User: The target is an HNH endonuclease from Synechococcales.

Target sequence: MDTSPPAWLPETAARTYPGWVQRKAVTLCKRDQKRGGSSNVQEYRIAIHNAVVASGGLDHWTGEQLDWHLIGTYDNREAEAGSGAHKKLYALLPTIDHHSNLPEPNFVICAWRTNDAKHDMTPEELVEFCRRVIAHAEAKTASVADCG

Starting minibinder: MSELERAVQEITTDILNYRESPEAAARRAELKELAKRVIGAYRRDPALQADPASQLLYEKLVNNYRHLAILDSDEDDENNDDAFDVDE

Predicted structure:
């Protein structure tokens, strides 16, 4: 199986990419096996790579261009020392999200910010949640315009 | 095949075939010790440190050692890219 970095990755990210894929595969495989998953790390590597290629470098949910130069650079020790500003710099860090809630190697790629906002919502729940946020915000804007 | 290449290959194969079992845990302990020895040997060898091919293999070996540690850990921080010190 070929898991070579996609050609559209920045040069620095392309060097980091094989280790990044393997690390994510290890973490996700271990987590999923605790939930009854039966696939091995190699199967996770392949699934992650396929999701990355399919993404074209874009967030699956928002279509935003992800910041691939950030892979392999996030440091929890710096994040714990900071006021939260460090995490905001990484809002568009590529992350790997299960396509379903099942413990299996089936993934999409999205921004860390998107993944946090989605939390454990299904795709349908996420869309409905966003519609409610937009509808209420627009109602408030209409109220402000009436005052003005 | 160099000792560095052999360690990288052997540990990568073990990681890729990971399925949790007592045998897997015992094997990881052996491989972590192998990684420590080879990493240490690299750090004491300026000729290897100057060789670009060996630098790449060393990076892979350090990553592999980190991945073995993740498999033994109870923590599941999937976004954590912390610097990892092999001697710790």
């Amino acid at each position: 199986m070929d898991t070579s970095p996609p050609a559209w990755l920045p040069e620095t990210a392309a060097r980091t990419y094989p280790g990044w894929v393997q690390r994510k595969a290890v973490t996700l495989c271990k987590r999923d096996q605790k939930r009854g998953g039966s696939s091995n790390v190699q199967e996770y590597r392949i699934a992650i790579h396929n999701a990355v290629v399919a993404s074209g470098g874009l967030d699956h949910w928002t279509g935003e261009q992800l910041d691939w130069h950030l892979i392999g650079t996030y440091d929890n020790r710096e994040a714990e020392a900071g006021s939260g500003a460090h995490k905001k710099l990484y809002a568009l860090l590529p992350t790997i999200d299960h396509h379903s809630n099942l413990p299996e190697p089936n993934f999409v790629i999205c921004a860390w910010r998107t993944n946090d906002a989605k939390h454990d919502m299904t795709p349908e729940e996420l869309v409905e949640f966003c519609r409610r946020v937009i509808a209420h915000a627009e109602a408030k804007t209409a109220s402000v315009a009436d005052c003005g | 095949m160099s000792e560095l290449e052999r360690a990288v290959q052997e540990i990568t194969t073990d990681i890729l075939n990971y399925r949790e079992s007592p045998e897997a845990a015992a094997r990881r302990a052996e491989l972590k010790e192998l990684a420590k020895r080879v990493i240490g040997a690299y750090r004491r060898d300026p000729a290897l440190q100057a060789d670009p091919a060996s630098q790449l293999l060393y990076e892979k070996l350090v990553n592999n050692y980190r991945h073995l540690a993740i498999l033994d850990s109870d923590e599941d921080d999937e976004n954590n890219d912390d610097a990892f010190d092999v001697d710790e």

All structures and binding outcomes here are computed predictions, not measurements.

What does changing binder glutamate 78 to proline do?

Reply: Glu78, in a loop, forms a salt bridge with target Arg31 and a backbone hydrogen bond to target Lys24. Proline is predicted to improve binding, so this design becomes the parent. The backbone bond stays, the bridge goes, and binder Asp82 pairs with target Arg23. A compact side chain may suit this loop.

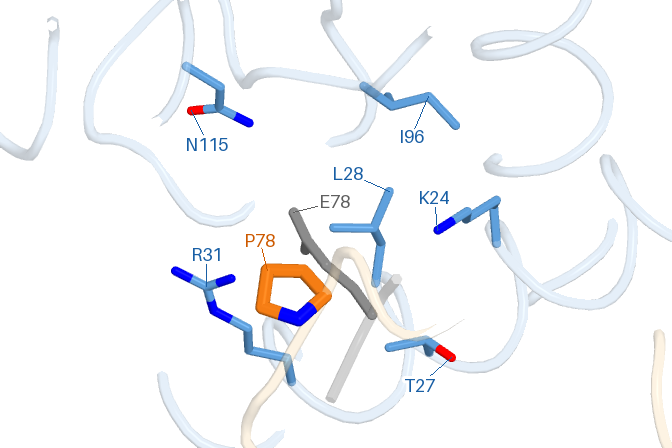
Glutamate 78 (gray) to proline (orange), with target residues including Lys24, Thr27 and Arg31 in blue. Dashes in these pictures mark polar contacts in a single prediction; the text goes by what most predictions agree on, which may be fewer bonds.

User: What about isoleucine 70 to methionine?

Reply: Ile70, in helix 4, rests against target Arg23 and Val26, its backbone bonding to target Lys30. The edit is predicted to impair binding severely and is dropped. The binder cannot be placed with confidence, so its contacts are unknown. Perhaps the site needs isoleucine's branched shape.

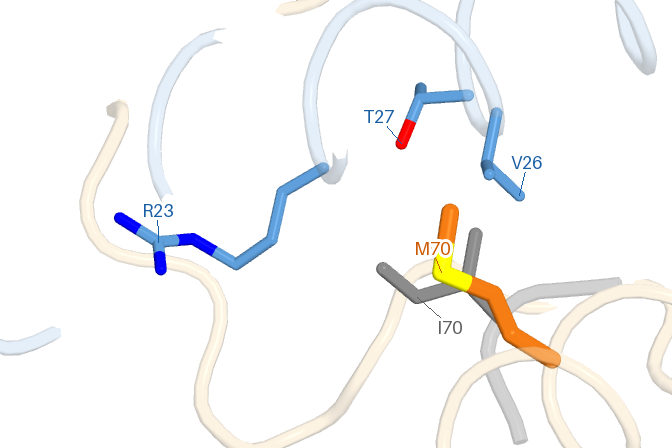
Isoleucine 70 to methionine, beside target Arg23, Val26 and Thr27.

User: And tyrosine 18 to tryptophan?

Reply: This loop residue lies against target Cys29, Lys30, Gln33 and Val41, with a backbone hydrogen bond to Gln33. Predicted binding is about the same, and the parent stays. Tryptophan loses that bond but covers the same four residues, suggesting that either aromatic side chain serves.

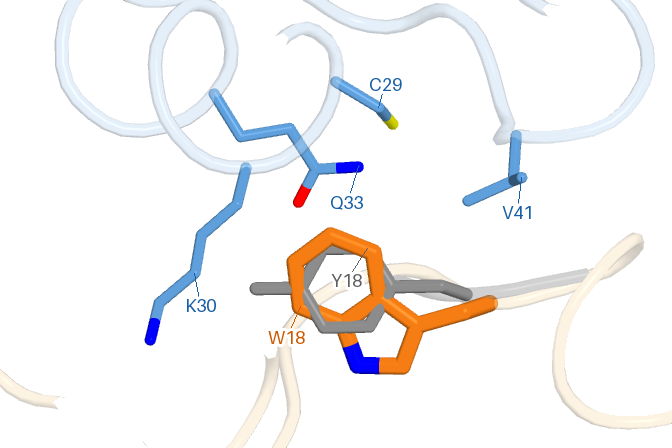
Tyrosine 18 to tryptophan, with target Cys29, Lys30, Gln33 and Val41.

User: How does aspartate 81 to glutamate fare?

Reply: Asp81, in helix 5, only grazes target Arg23 in the parent. Glutamate is predicted to improve binding and is carried forward. It forms a salt bridge with target Lys24 and touches target Tyr74, while binder Asp82 loses its bridge to Arg23. With one charge pair traded for another, the contacts do not clearly explain the gain.

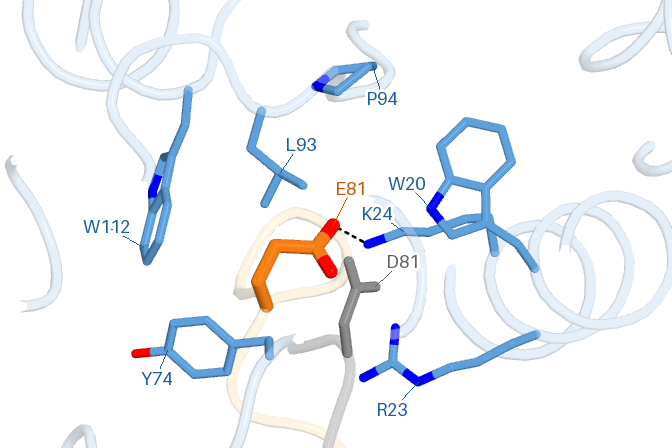
Aspartate 81 to glutamate, near target Arg23, Lys24 and Tyr74.

User: What happens with histidine 67 to serine?

Reply: From helix 4, His67 contacts target Gln22, Arg23 and Val26, hydrogen-bonding to Gln22. The edit is predicted to improve binding, giving a new parent. Serine keeps only the hydrogen bond. Binder Asn63 now touches target Gly19 and bonds to Arg23, although binder Arg66 also approaches that like charge. Removing the bulky ring may let the helix settle closer.

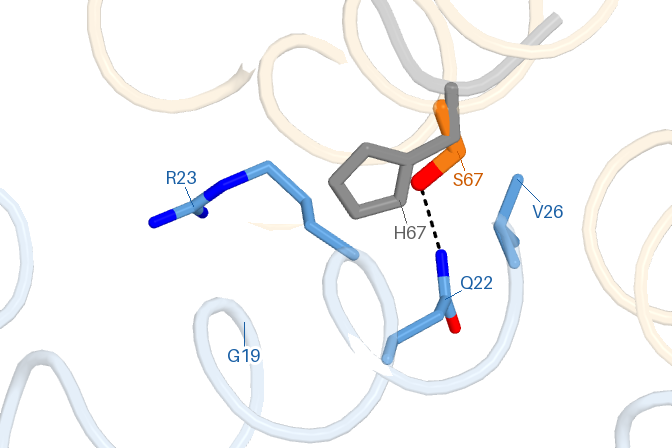
Histidine 67 to serine, facing target Gly19, Gln22, Arg23 and Val26.

User: And proline 78 to aspartate?

Reply: Pro78 touches target Thr27 and bonds through its backbone to target Lys24. Aspartate leaves predicted binding essentially unchanged, so proline stays. The backbone bond persists and the salt bridge with target Arg31 returns, while binder Glu81 loses its bridge to Lys24. Compactness may matter more than charge here.

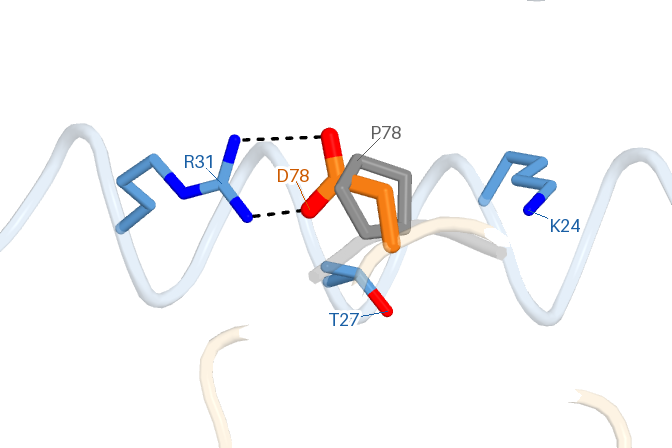
Proline 78 to aspartate, with target Lys24, Thr27 and Arg31.

User: What does isoleucine 70 to glutamate do?

Reply: Ile70 now sits against target Arg23, Val26 and Thr27, still bonding to target Lys30. Glutamate is predicted to impair binding and is not kept. It gains a hydrogen bond to Thr27 and a salt bridge with Lys30 but loses contact with Arg23. These polar bonds probably cannot replace the fit of a branched, hydrophobic side chain.

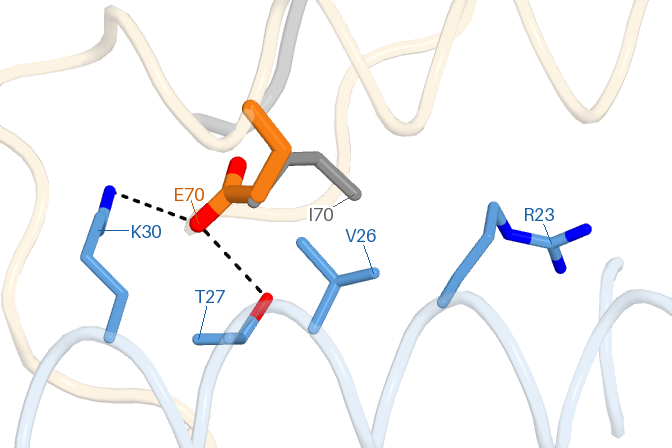
Isoleucine 70 to glutamate, beside target Arg23, Val26, Thr27 and Lys30.

User: How about leucine 71 to lysine?

Reply: Leu71, in helix 4, presses against target Val26 and Lys30, with a backbone bond to the latter. This edit is predicted to impair binding greatly, so leucine remains. Lysine finds no stable contact, and binder Ser73 also loses its bond to Lys30. The likely cause is replacing hydrophobic packing with a positive charge beside an already positive surface.

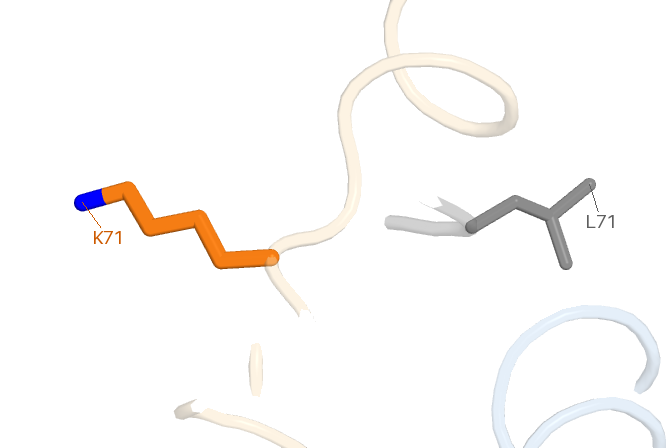
Leucine 71 to lysine, with the old binder overlaid on the new pose and no target residue close enough to draw.

User: And glutamate 59 to aspartate?

Reply: Glu59, in helix 4, forms a salt bridge with target Arg15. Binding is predicted to hold steady, and the parent stands. The shorter aspartate makes no lasting target contact, which suggests the bridge contributes little.

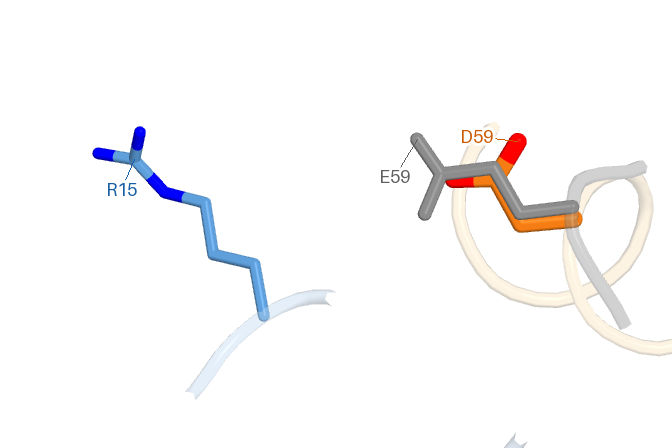
Glutamate 59 to aspartate, near target Arg15.

User: What comes of glutamate 81 to tyrosine?

Reply: Glu81 touches target Arg23 and pairs with target Lys24. No real change in binding is predicted, so glutamate stays. Tyrosine merely brushes target Lys24 and Asn76, implying that this parent can do without the salt bridge.

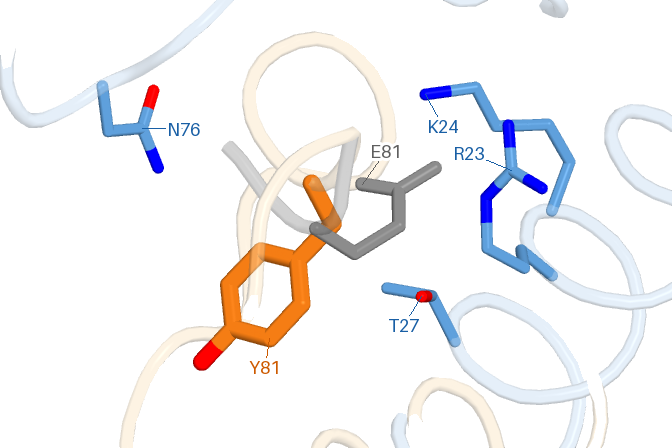
Glutamate 81 to tyrosine, with target Arg23, Lys24, Thr27 and Asn76.

User: What about alanine 83 to serine?

Reply: Ala83, in helix 5, hardly reaches target Arg77. The edit is predicted to be neutral for binding and is set aside. Serine adds a hydrogen bond to the backbone of target Asn76, which may simply replace a bond to water.

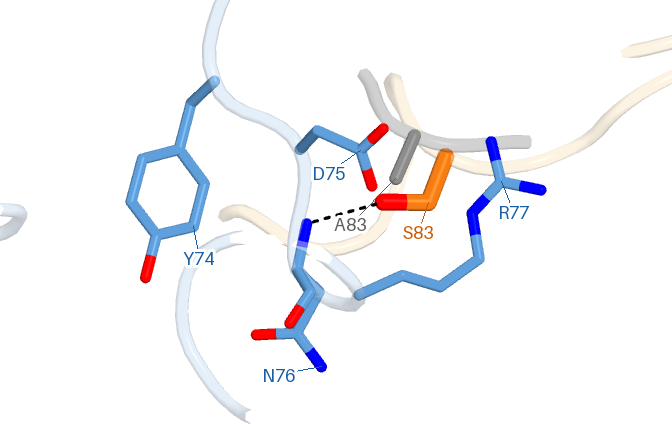
Alanine 83 to serine, near target Asn76 and Arg77.

User: And asparagine 79 to glutamate?

Reply: Asn79, also in helix 5, leans on target Leu93 and Trp112. Predicted binding stays level, and the parent is retained. Glutamate has no consistent target partner, so that packing seems dispensable.

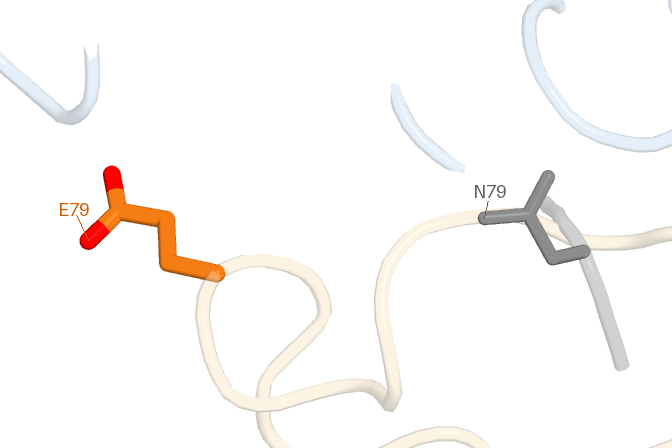
Asparagine 79 to glutamate, with the old binder overlaid on the new pose and no target residue within drawing range.

User: How does glutamate 81 to aspartate fare?

Reply: Glu81 contacts target Arg23 and bridges to target Lys24. Reverting it is predicted to leave binding much the same, so glutamate remains. Aspartate now bridges to both and bonds to the backbones of target Gly72 and Tyr74. Glutamate's earlier advantage may depend on its surroundings, which now include binder Ser67.

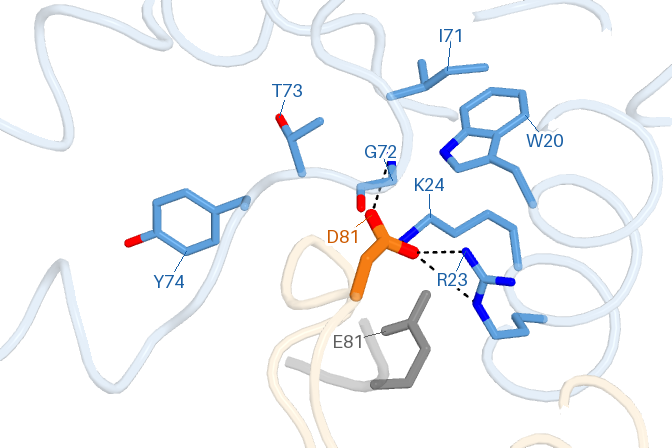
Glutamate 81 to aspartate, with the old binder overlaid on the new pose, near target Arg23, Lys24, Gly72 and Tyr74.

User: What happens with tyrosine 18 to leucine?

Reply: Tyr18 covers target Lys30, Gln33 and Val41, its backbone bonding to Gln33. Leucine is predicted to impair binding and is discarded. It touches only Val41, and binder Leu16 loses its backbone bond to that residue. Since tryptophan is tolerated, this patch probably needs a broad aromatic surface.

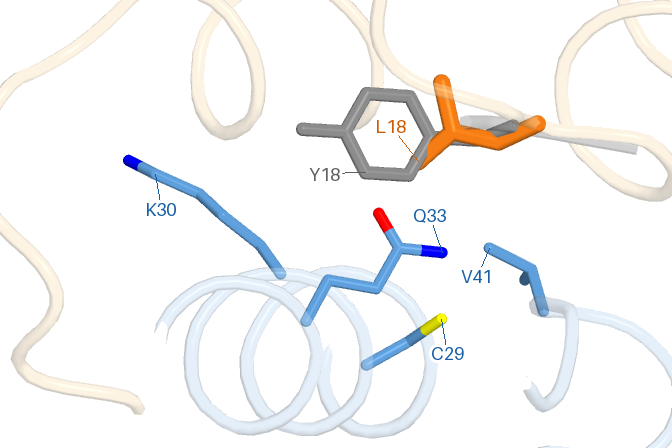
Tyrosine 18 to leucine, with target Cys29, Lys30, Gln33 and Val41.

User: And asparagine 80 to lysine?

Reply: Asn80, in helix 5, touches and hydrogen-bonds to target Asn76. The design is predicted to bind about as well as the parent, which stays. Lysine holds no steady contact. Several other neutral edits also lose this hydrogen bond, so it likely matters little.

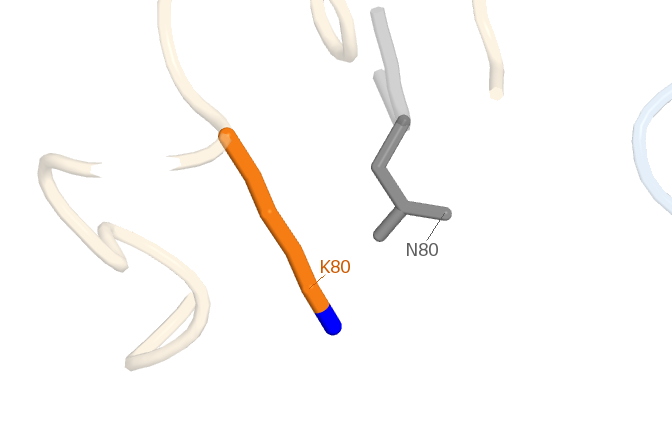
Asparagine 80 to lysine, with the old binder overlaid on the new pose and no target residue near enough to show.

User: What does leucine 16 to asparagine do?

Reply: Leu16, in helix 1, bonds backbone to backbone with target Val41 and Gln42 and rests against Gln42. Predicted binding is effectively unaltered, and leucine is kept. Asparagine preserves all these contacts, probably because they rely mostly on the main chain.

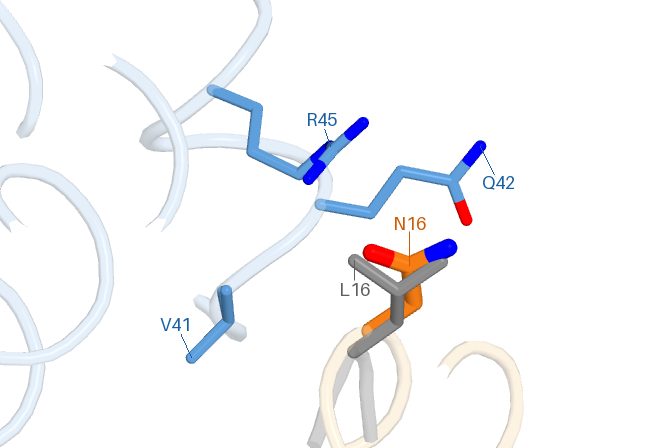
Leucine 16 to asparagine, beside target Val41, Gln42 and Arg45.

User: Which design is best overall?

Reply: The best combines glutamate 78 to proline, aspartate 81 to glutamate and histidine 67 to serine. Together they are predicted to improve binding greatly over the start, with a confidently modelled interface.

Final sequence: MSELERAVQEITTDILNYRESPEAAARRAELKELAKRVIGAYRRDPALQADPASQLLYEKLVNNYRSLAILDSDEDDPNNEDAFDVDE

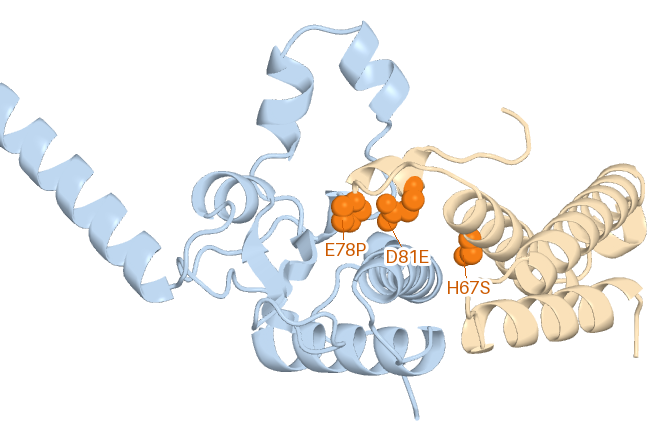
The final complex, with the target pale blue, the binder pale orange and the edited side chains Ser67, Pro78 and Glu81 as orange spheres.

User: What does this target want from a binder?

Reply: The predictions favor hydrophobic packing along the target helix that runs through Arg23, Val26, Lys30 and Gln33. Three binder positions appear to carry it: branched isoleucine at 70, leucine at 71 and a large aromatic at 18. Around them, the predictions favor a small residue at 67 that still bonds to target Gln22, and compact proline or aspartate at 78. Glutamate at 81 is a reasonable choice, though its advantage fades in the later parent.

Binder positions 16, 59, 79, 80 and 83 each tolerate the one substitution tried, and extra salt bridges bring no dependable predicted gain despite the target's positive surface. The edits to avoid are glutamate or methionine at 70, lysine at 71, and trading the aromatic ring at 18 for leucine.